How does a small helical protein grip a surface where oily side chains lie among charged groups and exposed backbone? It has to cover the nonpolar parts without crowding them, while supplying partners for the polar groups it shuts off from water. The target here is an archaeal HTH arsR-type domain-containing protein, and the binder is an 83-residue minibinder that meets it with its first and third helices.

Target sequence: MAERFVDLLGKEYRGQVLEFLRDSPDQMFTINEVAESVDGSYPAVRDFIRELEDLDLVKIRKKGSSYLVEFNQDSRYFDTVDSIFQVEVNPLFTAADEFVHDLMESDELEEKTLSVVLFGSVARGTADANSDIDVFFLVEDGVDTDYFKNLVIQKARNREYEIVPVVEPVNEFLENYRERKRFEENLMRDSELLYGDSLDEKVD

Starting binder: SPKLDMLLFLLRIAKENMLSQRDKMTEEEYEEMKKALDDFIAEAEKEVAASEGASPEEEQHLHQRIIDRFAALRRRLIRKFLK

All structures are computed, and every effect on binding is inferred from those models rather than measured. Each variant changes the binder and is compared with the working design, the best one so far, which is initially the starting binder.

What does Gln64→Trp, in the third helix, do to binding?

Prediction: Affinity stays about the same. Gln64 hydrogen-bonds to the backbone of target Glu88, whereas tryptophan only grazes target Val87 and Gly125. Neither that bond nor added bulk appears decisive here, and glutamine stays.

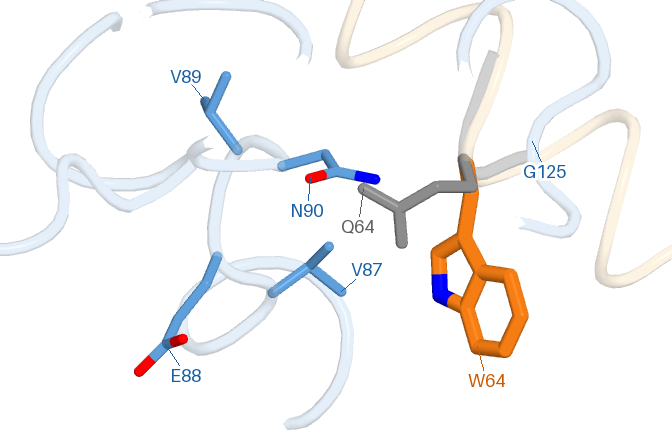
Gln64→Trp near target Val87, Glu88 and Gly125, with the old side chain gray, the new one orange and target residues blue. These views use one predicted model apiece and draw its polar contacts as dashes; the text goes by what most predictions agree on, which may be fewer bonds.

How do Asn17→Tyr in the first helix and Asp68→Ser and Arg75→Asn in the third fare together?

Prediction: Affinity falls. Tyr17 lies along the same target loop as asparagine but loses the hydrogen bonds to the Lys11 and Glu12 backbone. Ser68 gives up the bond to the backbone of target Asn90, and Asn75 cannot replace arginine's salt bridges to target Glu3 and Asp97. Any of these polar losses could be responsible. None of the changes is kept.

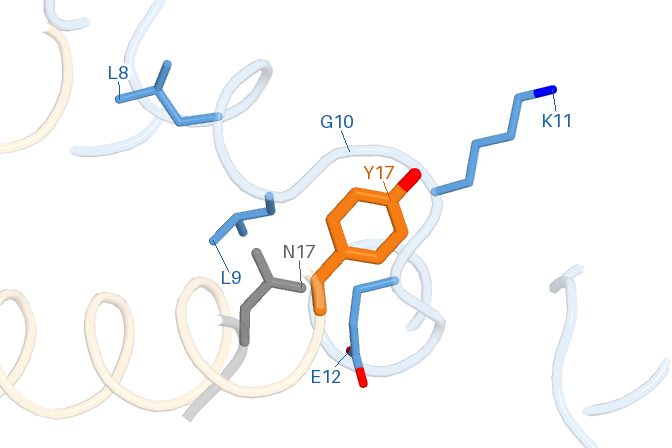
Asn17→Tyr beside target Leu9, Gly10, Lys11 and Glu12.

Does His61→Arg, in the third helix, make a difference?

Prediction: There is little change in affinity. His61 rests against target Thr126, while the longer, flexible arginine finds no lasting partner. The contact seems dispensable, and the working design keeps histidine.

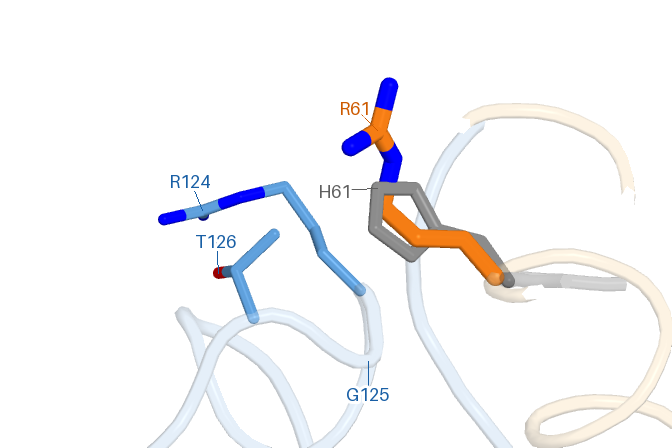
His61→Arg near target Arg124, Gly125 and Thr126.

What follows from Ala72→Leu, farther along that helix?

Prediction: Affinity rises. Alanine offers only a methyl group to target Phe93 and Asp97; leucine meets both and also reaches target Leu194. A larger nonpolar side chain probably covers this partly oily surface more fully. Leu72 enters the working design.

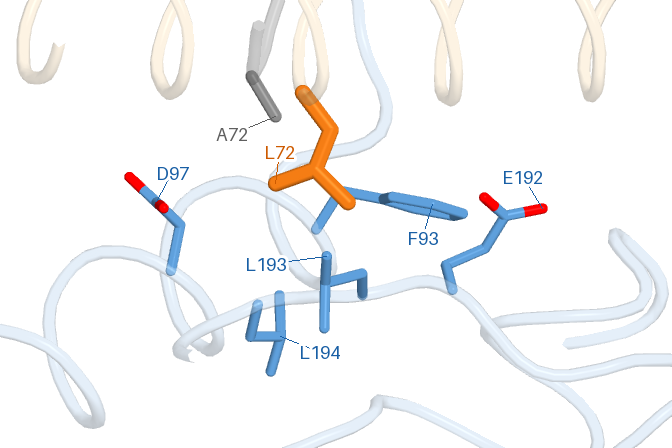
Ala72→Leu among target Phe93, Asp97 and Leu194.

What if the same position then takes Leu72→Ile?

Prediction: Affinity holds roughly level. Isoleucine, equal in size but branched nearer the backbone, retains target Phe93 and Asp97 and loses Leu194. This suggests that nonpolar bulk near Phe93 matters more than the reach to Leu194. Leucine remains.

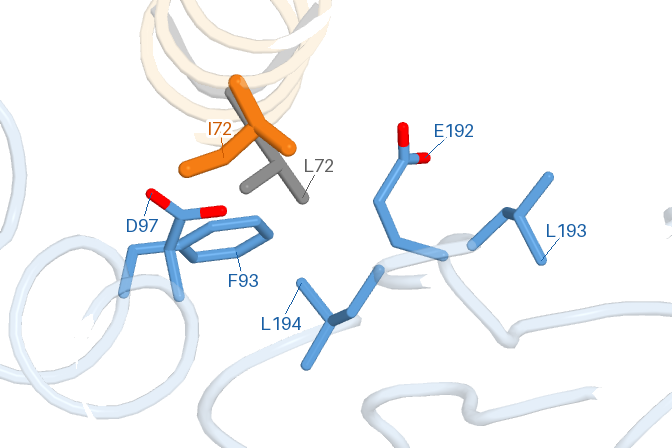
Leu72→Ile beside target Phe93, Asp97 and Leu194.

How does the first helix respond to Leu7→Ile, Leu11→Ile and Arg12→Met?

Prediction: The variant binds about as well as the working design. Both isoleucines touch target Phe5, as the leucines do, and position 7 keeps target Ile84. Arg12, which pairs with target Glu51 in the starting model, has no persistent partner in the working design, and methionine has none either. The swaps appear tolerated as a set but are not adopted.

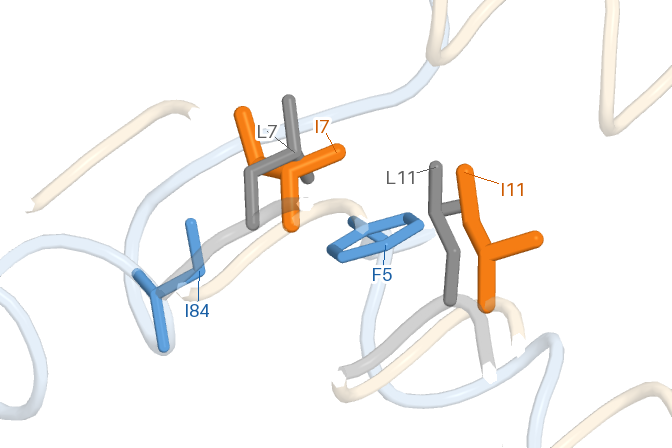
Leu7→Ile and Leu11→Ile with target Phe5 and Ile84.

What is the combined effect of Lys3→Met, Glu16→Met and Asn17→Ser, all in the first helix?

Prediction: Together they raise affinity. Met3 sits more loosely than lysine against target Thr80 and Ile84, while Met16 lies along target Arg14, which glutamate only brushes. Ser17 hydrogen-bonds to the backbone of target Leu9 in place of asparagine's bonds to Lys11 and Glu12. Elsewhere, binder Arg74 exchanges a salt bridge with target Glu3 for a bond to the backbone of target Leu8. Closer contact with Arg14 or the rearranged hydrogen bonds may help, but no single change can be credited. All three are carried forward.

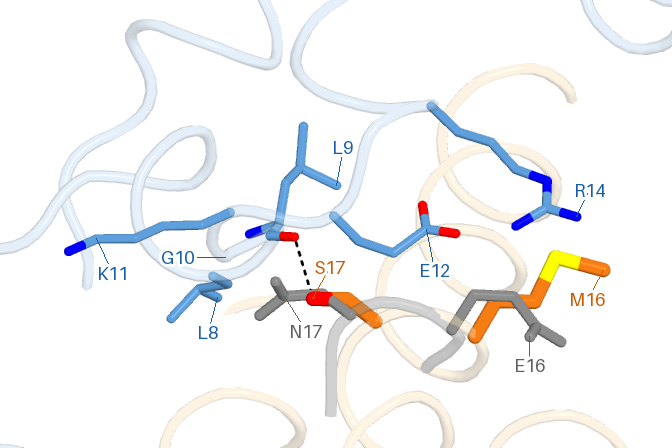
Asn17→Ser and Glu16→Met near target Leu9, Lys11, Glu12 and Arg14.

What happens with Met6→Phe, near the start of the first helix?

Prediction: Affinity falls sharply. Met6 nestles among target Leu57, Tyr77, Thr80, Val81 and Ile84. Phenylalanine loses Ile84, and neighboring contacts go too: binder Leu7 leaves target Ile84 and binder Leu10 leaves target Phe85. A rigid ring probably cannot follow a hollow that flexible methionine fits, so Met6 is retained.

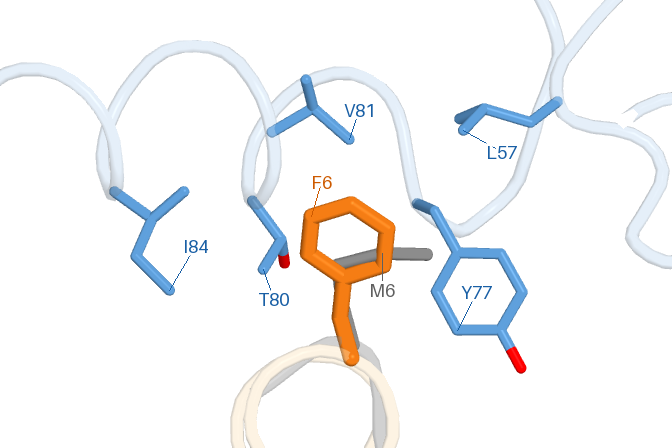
Met6→Phe among target Leu57, Tyr77, Thr80, Val81 and Ile84.

Where do Phe9→Leu and Ala14→Val in the first helix, with Arg79→Lys in the third, leave the design?

Prediction: The loss of affinity is large. Phe9 contacts target Phe48, Leu52 and Leu55; leucine keeps only Leu55 of these and turns toward Leu57 and Tyr77. Val14 meets target Phe5, whereas alanine skims Leu8 and Leu9. Lys79 lacks arginine's salt bridge to target Asp97 and scarcely reaches His101. Lost aromatic packing, crowding at position 14 and the missing ion pair are all plausible causes, and the set is dropped.

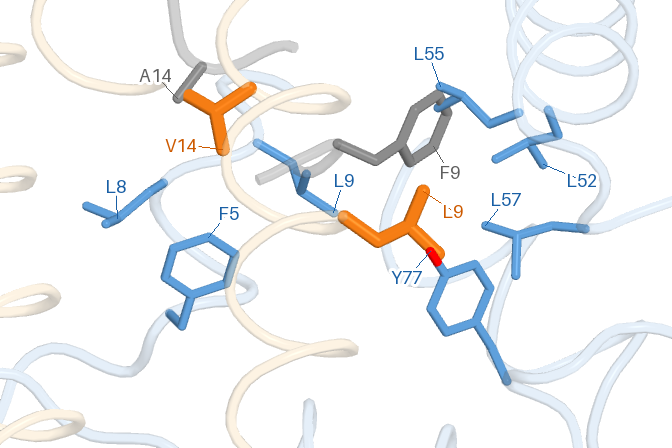
Phe9→Leu and Ala14→Val with target Phe5, Leu52, Leu55, Leu57 and Tyr77.

What does lengthening a third-helix acid, Asp68→Glu, do?

Prediction: Binding weakens. Glutamate keeps aspartate's hydrogen bond to the backbone of target Asn90 and its contact with Phe93, and even adds Val89. The contacts do not explain the decline, though a longer chain may be costlier to hold in place. Asp68 stays.

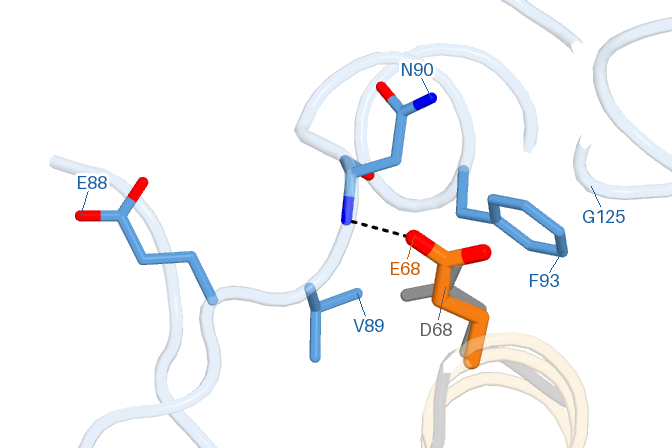
Asp68→Glu beside target Val89, Asn90 and Phe93.

And what about Asp68→Asn, which keeps the size and removes the charge?

Prediction: Affinity drops, and the change is discarded. Asparagine shows the same contacts with target Asn90 and Phe93, including the backbone bond, so again they offer no explanation. A carboxylate is generally a stronger hydrogen-bond acceptor than an amide. Taken with the glutamate variant, this suggests that both charge and short length matter.

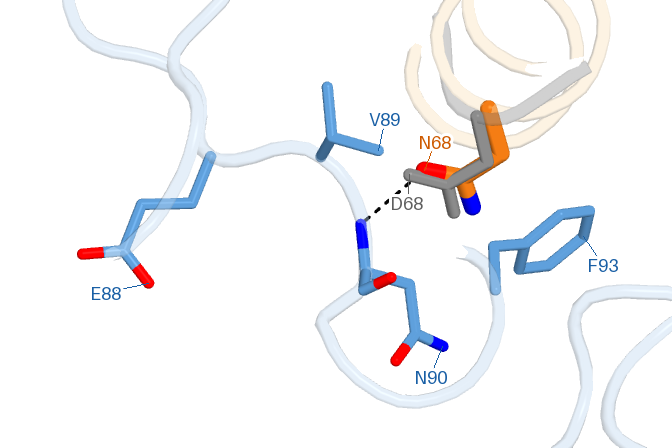
Asp68→Asn near target Asn90 and Phe93.

How do Met3→Leu and Leu10→Phe in the first helix combine with Ile67→His in the third?

Prediction: Affinity falls steeply. Leu3 sits closer than methionine to target Thr80 and Ile84. Phe10 keeps leucine's partners, target Phe5, Ile84 and Phe85, and adds Leu18 and Val81. His67 keeps target Phe5 and Val87 and adds Glu88 and Val89, but it puts a polar ring where isoleucine offers hydrocarbon. Broader contact evidently need not mean a better fit, and the working design is unchanged.

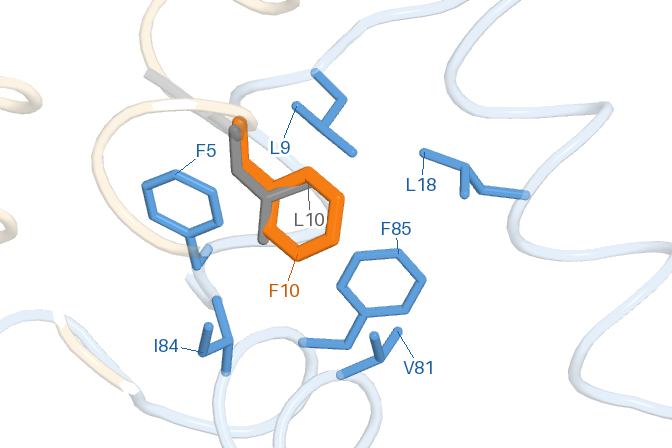
Leu10→Phe, one of this variant's changes, among target Phe5, Leu18, Val81, Ile84 and Phe85.

What does Leu10→Phe do alone?

Prediction: It lowers affinity, though less than the triple change. The ring adds target Leu9, Leu18 and Val81 to leucine's partners, while binder Ala71 loses target Leu8. It may be too bulky to settle without disturbing the neighboring helix. The milder loss implies that Met3→Leu, Ile67→His or both add to the cost in the triple variant. Leu10 is kept.

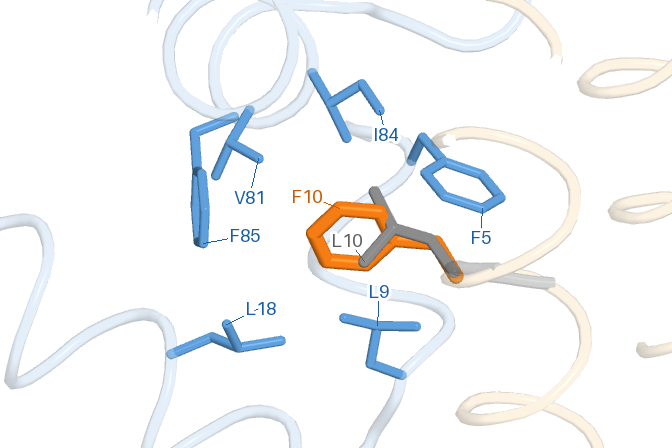
Leu10→Phe with target Phe5, Leu9, Leu18, Val81, Ile84 and Phe85.

Does Pro2→Ser, at the tip of the first helix, alter binding?

Prediction: Affinity hardly moves. Serine touches target Tyr77 just as proline does, so the proline ring seems unnecessary for this contact. With nothing gained, Pro2 stays.

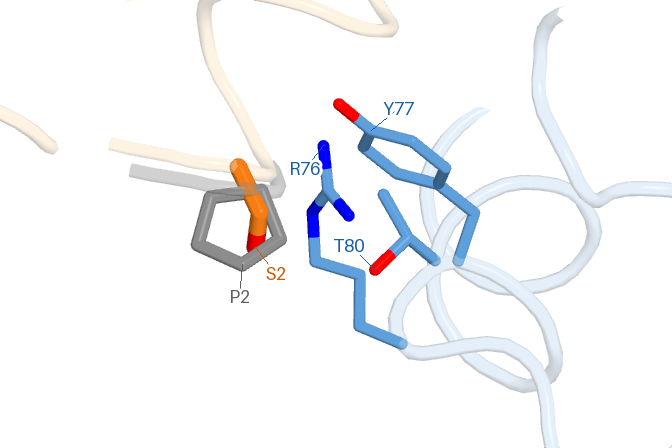
Pro2→Ser near target Tyr77.

How does a much larger residue there, Pro2→Tyr, compare?

Prediction: The result is about even. Tyrosine keeps target Tyr77 and adds contact and a hydrogen bond with target Arg76. At an exposed edge, such a bond probably does little more than replace one with water. Proline is again retained.

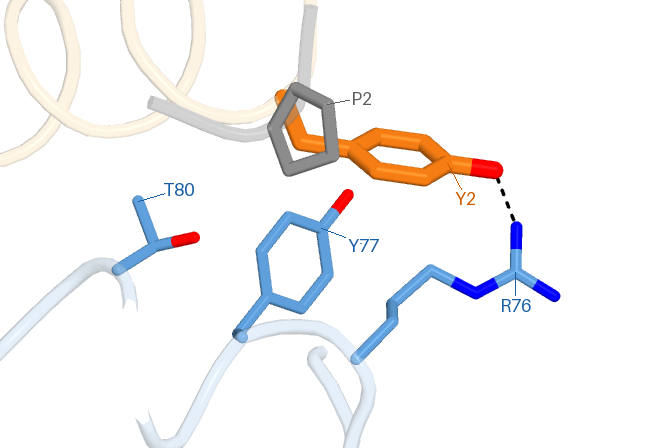
Pro2→Tyr beside target Arg76 and Tyr77.

What comes of Arg75→Tyr in the third helix?

Prediction: Affinity declines. In the working design, Arg75 forms salt bridges with target Glu3, Asp97 and Glu98. Tyrosine lies against target Val89 and Thr94 and hydrogen-bonds to Glu98, but it carries no charge. The binder also settles differently, with its Met6 leaving target Val81 and Ile84. This acidic patch appears to favor a cation, consistent with the earlier variant containing Asn75. Arginine remains.

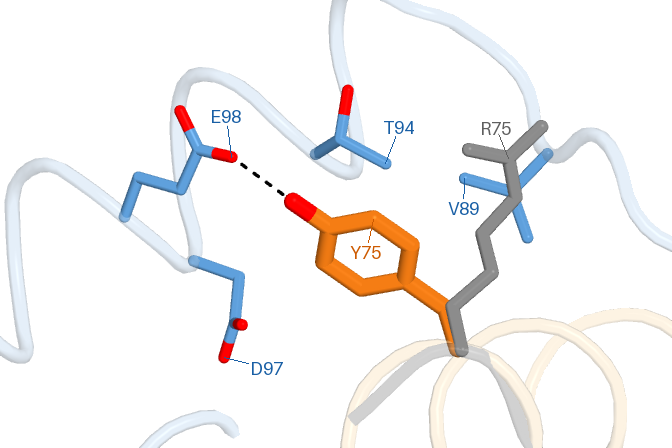
Arg75→Tyr near target Val89, Thr94, Asp97 and Glu98, with the old binder laid onto the new pose.

What is the effect of His63→Leu, also in the third helix?

Prediction: Affinity goes up. Histidine makes only glancing contact with target Ile84 and Val87, whereas leucine sits firmly against both. Binder Met3 also gains contact with target Ser83. A hydrocarbon side chain likely seals this oily surface better than a polar ring, and Leu63 joins the working design.

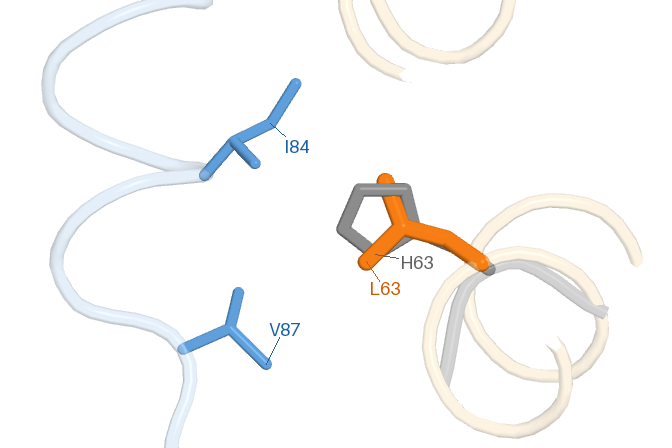
His63→Leu beside target Ile84 and Val87.

The best design overall carries Lys3→Met, Glu16→Met, Asn17→Ser, His63→Leu and Ala72→Leu. Its predicted affinity is far above that of the starting binder, and its interface is modelled with confidence.

Final binder: SPMLDMLLFLLRIAKMSMLSQRDKMTEEEYEEMKKALDDFIAEAEKEVAASEGASPEEEQHLLQRIIDRFALLRRRLIRKFLK

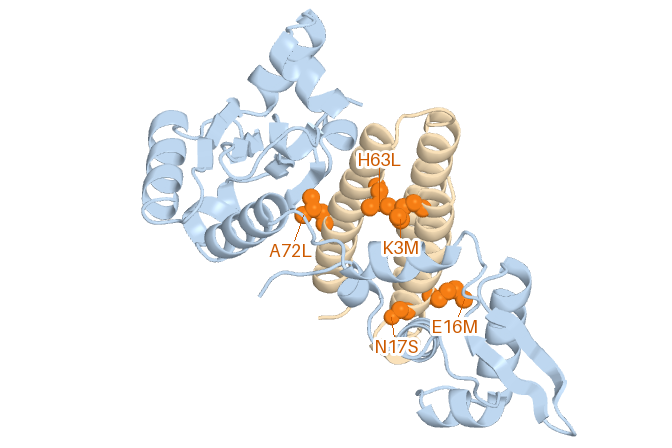
The whole final complex, with the target pale blue, the binder pale orange and side chains that differ from the start as orange spheres.

For this target, the predictions favor a closely fitted nonpolar core. On the binder's first helix, that means flexible methionine at position 6 and leucine at 10, with phenylalanine avoided at both. Phe9, facing target Phe48, Leu52 and Leu55, looks worth keeping, although it is changed only alongside other residues. The third helix does best with leucine at 63, against target Ile84 and Val87, and leucine or isoleucine at 72, against target Phe93.

Around that core, the predictions favor specific polar partners: aspartate rather than glutamate or asparagine at binder position 68 for the backbone of target Asn90, and arginine at 75 for the acids around target Asp97. Binder Ile67 and Arg79 are sensible to preserve, and Met3, Met16 and Ser17 help as a set, though none of these is tested alone. Binder positions 2, 61 and 64 appear tolerant and offer little gain. The changes to avoid are those that force rings into the core or strip the charge from positions 68 and 75.